# What Makes a Better Binder for a STAS Domain-Containing Protein

Target, STAS domain-containing protein from Blastopirellula: MELHVVSHDGDVVQVAVSGRVTQDGSTRETEPISALIGLDAYQRTVLLNMQEADIIDSSGVGWLLTCHKRFNEANGKLIMFNMPQIVANVFKLMRLDSFFHIVANGEAAMRMAQGENRD

Starting design, an antibody Fv, with residues numbered sequentially along each chain: VH: EVQLVESGGALVQPGRSLRLSCAASGFTGSIYYSHWVRQAPGKGLEWVSGILVIADLIGYADSVKGRFTISRDNAKNSLYLQVNSLRAEDTALYYCVKDTFFDGETLANPTLNDYWGQGTLVTVSS VL: DIVMTQFPLSLPVTPGEPASISCRSSQSLVRYNGNNYLDWYLQKPGQSPQLLIYLVSTRYSGVPDRFSGSGSGTDFTLKISRVEAEDVGVYYCMQDIYWPTFGQGTRLEIK

Every structure and every outcome below is computed, not measured, so each verdict on binding is a prediction.

## 1. Heavy 107 and 110 with light 32

What happens when heavy CDR-H3 takes L to Y at position 107 and P to V at position 110, while light CDR-L1 takes Y to K at position 32? The trio ranks far worse than the template, which stays as it is. In the template, heavy L107 rests on the target's D57, heavy P110 on its L93, and light Y32 spans M83, A88, D97, I102 and V103. The model finds no reliable placement for the replacements. Lysine gives up an aromatic ring amid mostly nonpolar neighbors, a plausible cost, but the three edits can't be separated.

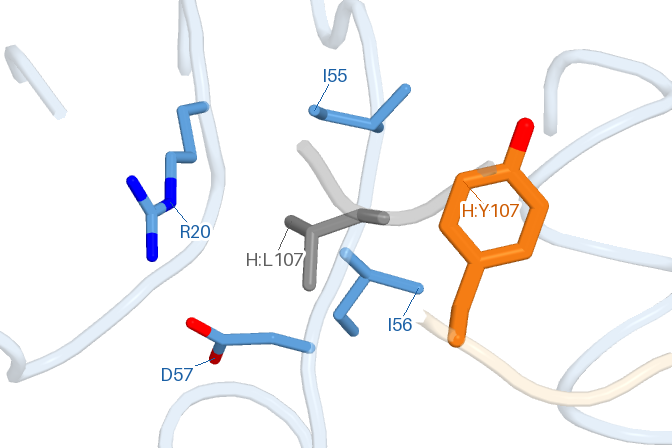
Heavy L107Y laid onto the earlier design's pose, near target residues R20, I55, I56 and D57; old side chain gray, new one orange, target residues blue. Each close-up shows one of several predicted models, with close polar atoms joined by dashes; some don't hold up in repeat predictions, and the text doesn't count them.

## 2. Heavy 57 with light 31 and 37

Can the template take L to I at position 57 in heavy CDR-H2, plus R to H at position 31 and Y to W at position 37 in light CDR-L1? This round comes out far behind in the prediction, and none of it is kept. Before the edits, heavy L57 touches the target's F99, light R31 hydrogen-bonds to S98, and light Y37 packs against K92 and D97 while hydrogen-bonding to D97. Afterward, none of the three new side chains settles dependably. Tryptophan is larger and lacks tyrosine's hydroxyl, which may matter beside D97.

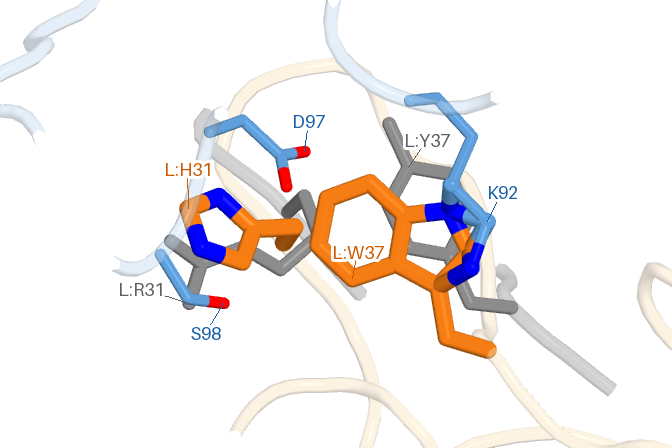
Light Y37W and R31H, with target residues K92, D97 and S98.

## 3. Light 55 and 97

How does the light chain fare with L to K at position 55 in CDR-L2 and I to V at position 97 in CDR-L3? It is a far poorer predicted binder, so the template holds. Light L55 lies against the target's K92, and the backbone of light I97 hydrogen-bonds to S98. Neither replacement has a trustworthy position in the new model. Lysine at 55 would bring a second positive charge toward K92, a likely handicap, though the pair leaves the blame shared.

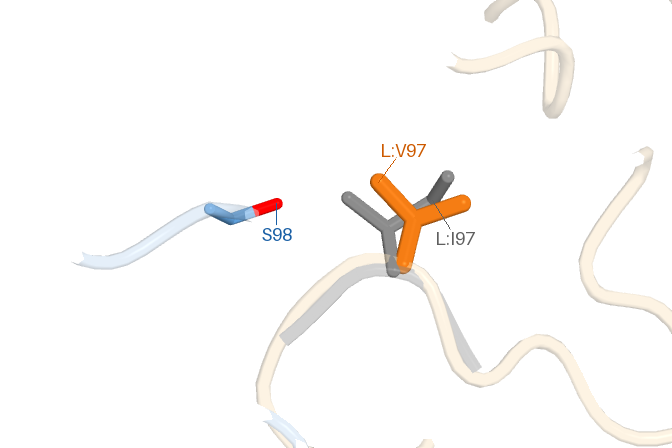
Light I97V laid onto the earlier design's pose, beside target residue S98.

## 4. Light 33 and 37

What if light CDR-L1 carries N to R at position 33 and Y to K at position 37? The pair is expected to hurt, and the template is unchanged. Light N33 sits on the target's A88, while light Y37 covers K92 and D97 and hydrogen-bonds to D97. The model can't place either new side chain firmly. Lysine at 37 offers a charge partner for D97 but also crowds K92 with like charge, which may be part of the problem.

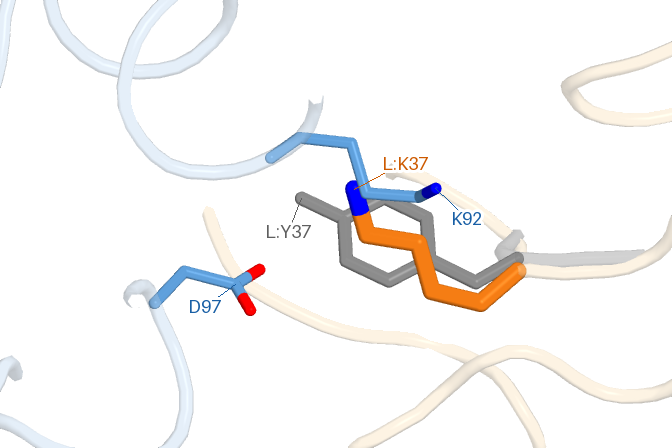
Light Y37K laid onto the earlier design's pose, near target residues K92 and D97.

## 5. Heavy 110

Does P to Y at position 110 in heavy CDR-H3 suit the target? Alone in its round, this edit ranks worse, and P110 remains. The proline packs on the target's L93; the tyrosine has no dependable pose. Proline is compact and rigid, qualities that neither this tyrosine nor round 1's valine matches, and that may be what the site rewards.

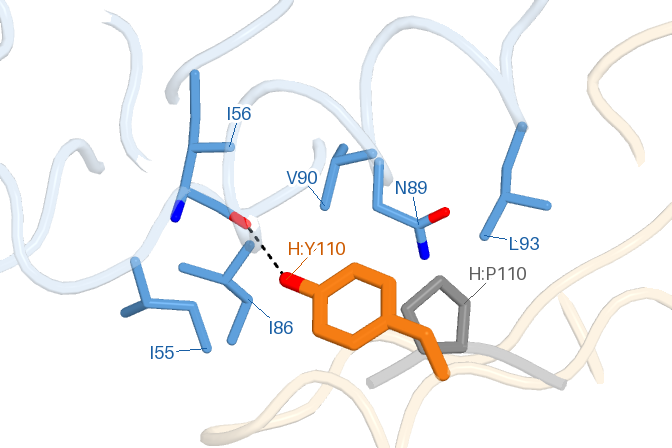
Heavy P110Y, with target residues I55, I56, I86, N89, V90 and L93.

## 6. Heavy 33 and 54

What do Y to R at position 33 in heavy CDR-H1 and I to V at position 54 in heavy CDR-H2 do together? They come out ahead in the prediction, and both enter the template. The binder shifts on the target. Heavy Y33 had packed on R95; R33 now sits near that same residue, like charge beside like. Heavy 54 trades V61, L65 and M94 for G62. Heavy I31 gains M94, heavy L52 moves from R95 to L65, and light N35 gains K92, while heavy Y32 loses M94 and heavy D99 loses its salt bridge with R95. These contacts don't plainly explain the gain, nor which edit earns it.

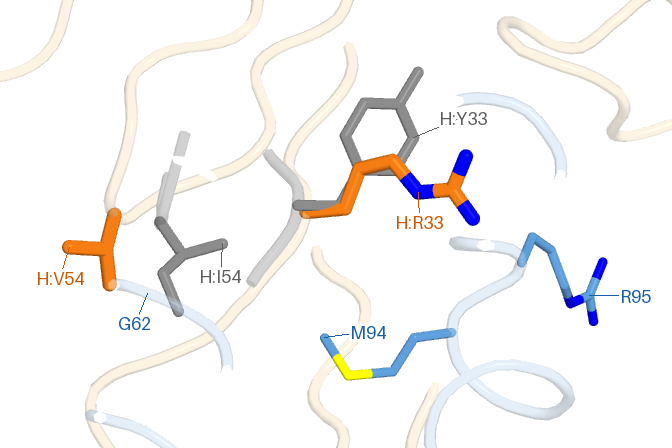
Heavy I54V and Y33R, with the old binder laid onto the new pose, near target residues G62, M94 and R95.

## 7. Heavy 31 and 112 with light 37

Would the new template accept I to V at position 31 in heavy CDR-H1, L to F at position 112 in heavy CDR-H3 and Y to R at position 37 in light CDR-L1? The combination is far inferior by the score and is dropped. Heavy I31 packs on the target's S58, V61 and M94, heavy L112 on L93, and light Y37 on R95 and D97, with a hydrogen bond to D97. The model is unsure where all three replacements go. Arginine at 37 would set like charge near R95, one possible reason among three edits.

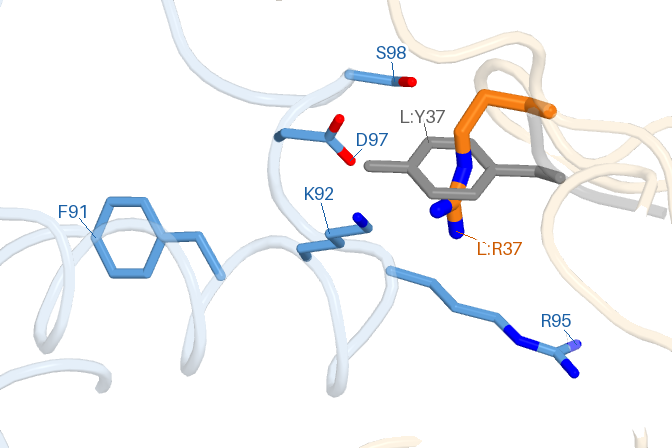
Light Y37R, with target residues F91, K92, R95, D97 and S98.

## 8. Heavy 33 with light 97

What follows from R to Y at position 33 in heavy CDR-H1, restoring the starting residue, alongside I to L at position 97 in light CDR-L3? The pair ranks far worse, so R33 and I97 stay. Heavy R33 is near the target's R95, and light I97 only grazes S98. Both new side chains are poorly defined in the model. Nothing in these contacts accounts for so large a drop.

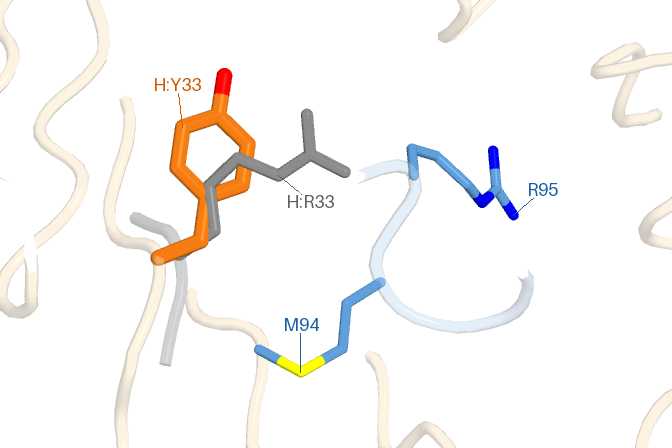
Heavy R33Y laid onto the earlier design's pose, near target residues M94 and R95.

## 9. Heavy 107 with light 35 and 37

How does the template respond to L to H at position 107 in heavy CDR-H3, with N to W at position 35 and Y to W at position 37 in light CDR-L1? It becomes a far poorer predicted binder, and the edits are set aside. Heavy L107 packs on the target's I56, D57 and V90 and shares a backbone-to-backbone hydrogen bond with I56; H107 merely brushes I56. Light W35 still covers K92 but loses a hydrogen bond to D97, as does W37, which now packs on K92 and D97. A new salt bridge from heavy D56 to K69 doesn't rescue the design. Swapping greasy leucine for polar histidine beside I56 and V90 probably contributes.

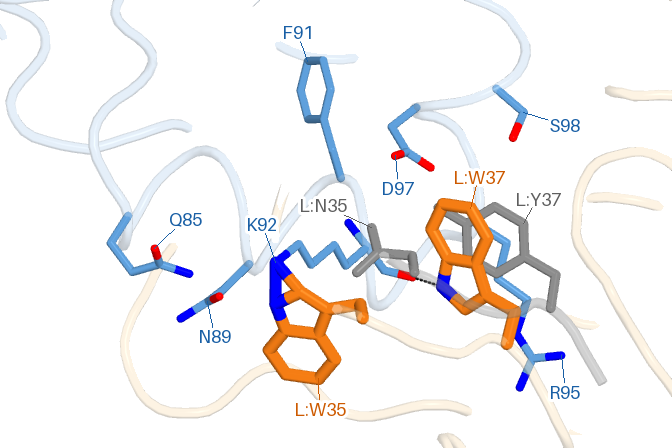
Light Y37W and N35W, with target residues Q85, N89, F91, K92, R95, D97 and S98.

## 10. Heavy 30

Is S to D at position 30 in heavy CDR-H1 worth making? By the prediction it is a tie, and the template keeps its serine. S30 hardly meets the target's S58, whereas D30 hydrogen-bonds to it. The contacts don't show why the added bond brings no advantage.

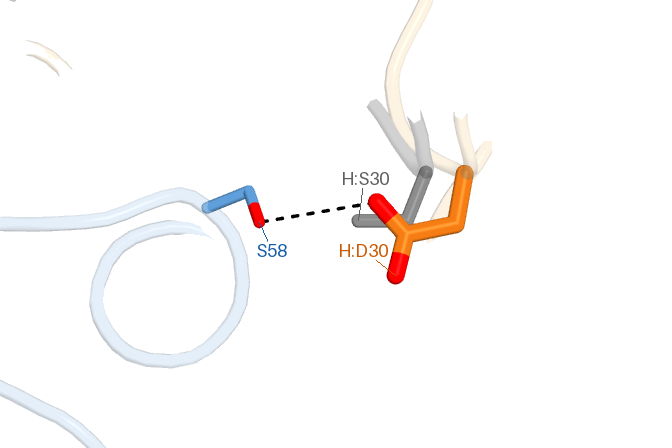
Heavy S30D, beside target residue S58.

## 11. Heavy 108 with light 31 and 98

What comes of A to T at position 108 in heavy CDR-H3, R to H at position 31 in light CDR-L1 and Y to L at position 98 in light CDR-L3? The trio falls far behind the template, which carries on. Heavy A108 skims the target's I86, light R31 skims D97 and S98, and light Y98 packs on S98 and F99. No replacement finds a well-supported pose. Histidine usually carries less positive charge than arginine, perhaps a loss near D97, but the round can't isolate it.

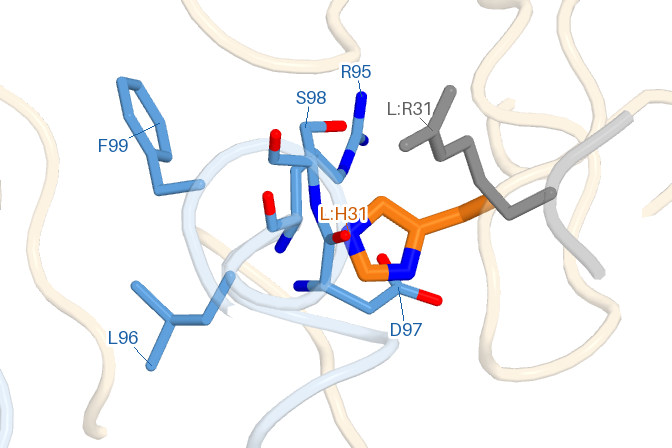
Light R31H laid onto the earlier design's pose, near target residues R95, L96, D97, S98 and F99.

## 12. Heavy 31

Can heavy CDR-H1 take I to R at position 31? This single edit ranks worse, so I31 stays. The isoleucine packs on the target's S58, V61 and M94; the arginine holds no steady contact. Heavy Y32 moves onto V61 and M94 and heavy F102 onto S58, but heavy L57 loses F99. A charged side chain is likely a poor match for the nonpolar surface of V61 and M94.

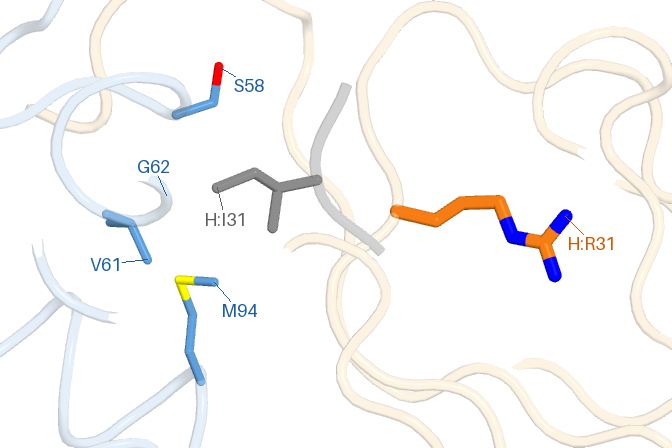
Heavy I31R, with target residues S58, V61, G62 and M94.

## 13. Light 33

What does N to Q at position 33 in light CDR-L1 change? The edit is expected to help, and Q33 joins the template. N33 scarcely meets the target's D97, while Q33 hydrogen-bonds to Q85, and the backbone of light Y32 gains a hydrogen bond to D97. Glutamine keeps the same amide on a longer arm, which probably gives it the reach.

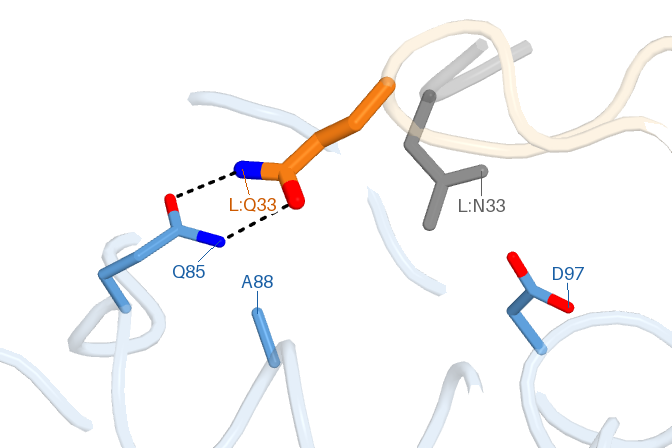
Light N33Q, with target residues Q85, A88 and D97.

## 14. Heavy 33 with light 54 and 98

How does the design rank with R to D at position 33 in heavy CDR-H1, Y to D at position 54 in the light framework and Y to Q at position 98 in light CDR-L3? Far worse, and the template is untouched. Heavy R33 grazes the target's M94 and R95; D33 grazes M94 alone. Light D54 gains a salt bridge with R95, where Y54 had slight contact with L93 and R95. Light Q98 still packs on S98 and F99 and bonds to S98 through its own backbone, but the tyrosine's side-chain hydrogen bond to the S98 backbone is gone. Heavy L52 even gains F99. The contacts don't account for the size of the fall.

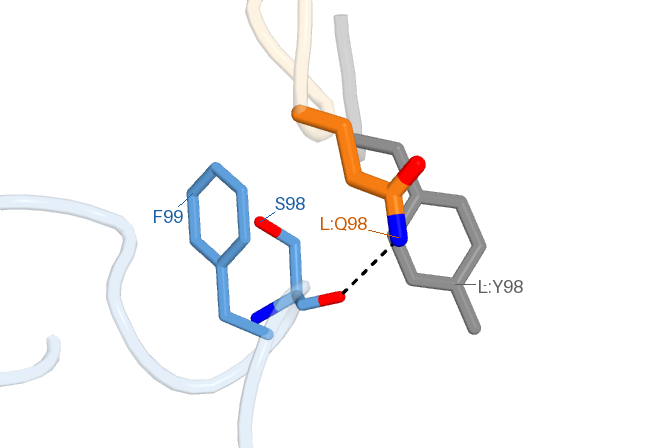
Light Y98Q, with target residues S98 and F99.

## 15. Heavy 31 again

And I to L at position 31 in heavy CDR-H1? The prediction sees no real difference, so isoleucine is retained. L31 packs on the same target residues, S58, V61 and M94, and light Y37 picks up K92. The two side chains are equal in size and similarly greasy, which fits the even result.

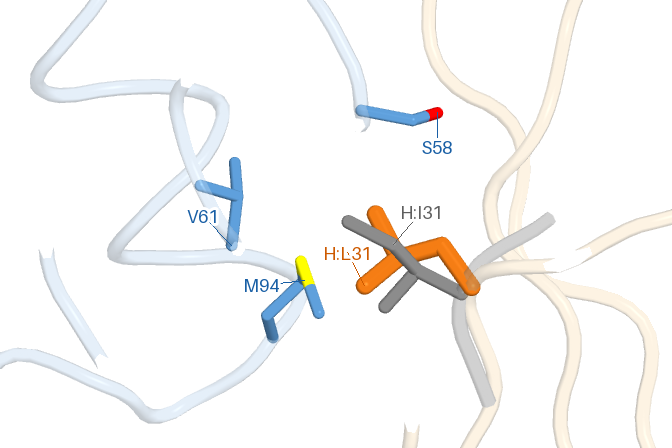
Heavy I31L, with target residues S58, V61 and M94.

## 16. Light 35, 96 and 98

What happens when the light chain takes N to M at position 35 in CDR-L1, with D to Y at position 96 and Y to G at position 98 in CDR-L3? The set is superior by the score, and all three edits enter the template. M35 still packs on the target's K92. Y96 barely meets R95, giving up D96's salt bridge, and G98 bonds to S98 through its backbone after losing the tyrosine's packing. Elsewhere, heavy R33 hydrogen-bonds to the backbone of M94, heavy L52 gains F99 and heavy F102 gains S58, while heavy I31 lets go of V61 and M94 and light Y32 loses its backbone bond to D97. The new heavy-chain contacts may offset the losses, but no single edit can claim the gain.

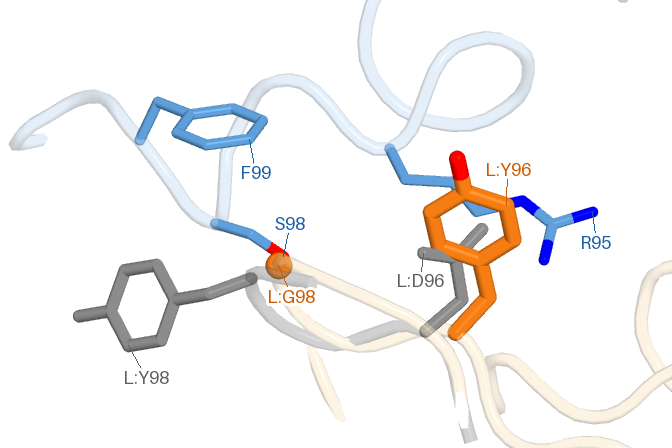
Light Y98G and D96Y, with target residues R95, S98 and F99.

## The design that ranks best

The template after round 16 is the best overall, and it ranks far better than the starting design in the prediction. It carries heavy R33 and V54 with light Q33, M35, Y96 and G98.

Final design: VH: EVQLVESGGALVQPGRSLRLSCAASGFTGSIYRSHWVRQAPGKGLEWVSGILVVADLIGYADSVKGRFTISRDNAKNSLYLQVNSLRAEDTALYYCVKDTFFDGETLANPTLNDYWGQGTLVTVSS VL: DIVMTQFPLSLPVTPGEPASISCRSSQSLVRYQGMNYLDWYLQKPGQSPQLLIYLVSTRYSGVPDRFSGSGSGTDFTLKISRVEAEDVGVYYCMQYIGWPTFGQGTRLEIK

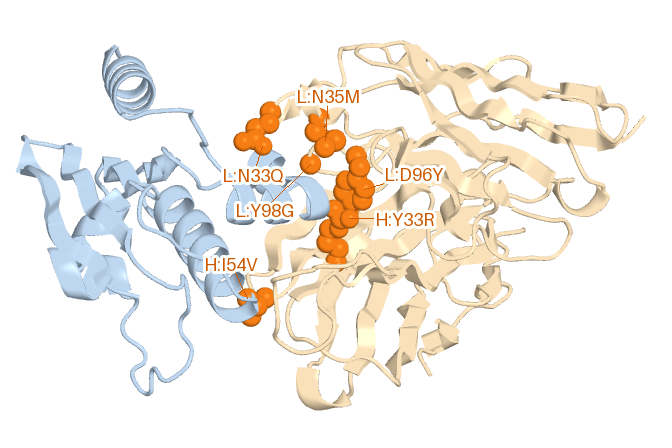
The whole final complex, target pale blue and binder pale orange, with the side chains that differ from the start as orange spheres.

## What this target wants from a binder

The predictions favor a mostly nonpolar heavy-chain face. L52, V54, A55 and L57 meet the target around G62, L65, H68 and F99, while F101, F102, L107 and P110 cover a stretch from I56 and S58 to V90, L93 and M94. At heavy 31, isoleucine and leucine rank alike and arginine ranks worse. Proline is favored over tyrosine at heavy 110. Arginine at heavy 33 belongs to every improved design, though it was never tested alone.

On the light chain, glutamine at 33 has the clearest support, since it helps as a lone edit. Y37 meets R95 and D97, and D39 forms a salt bridge with R95. Every replacement of Y37 tried, whether tryptophan, lysine or arginine, sits in a losing group, so keeping it looks prudent rather than proven. Methionine at 35, tyrosine at 96 and glycine at 98 are favored as a set.

The predictions advise against charge at heavy 31. More tentatively, they caution against extra positive charge at light 55 and 37, near K92 and R95, and against polar histidine at heavy 107. They also warn against counting contacts: a new hydrogen bond or salt bridge sometimes comes with no gain, or with a large loss.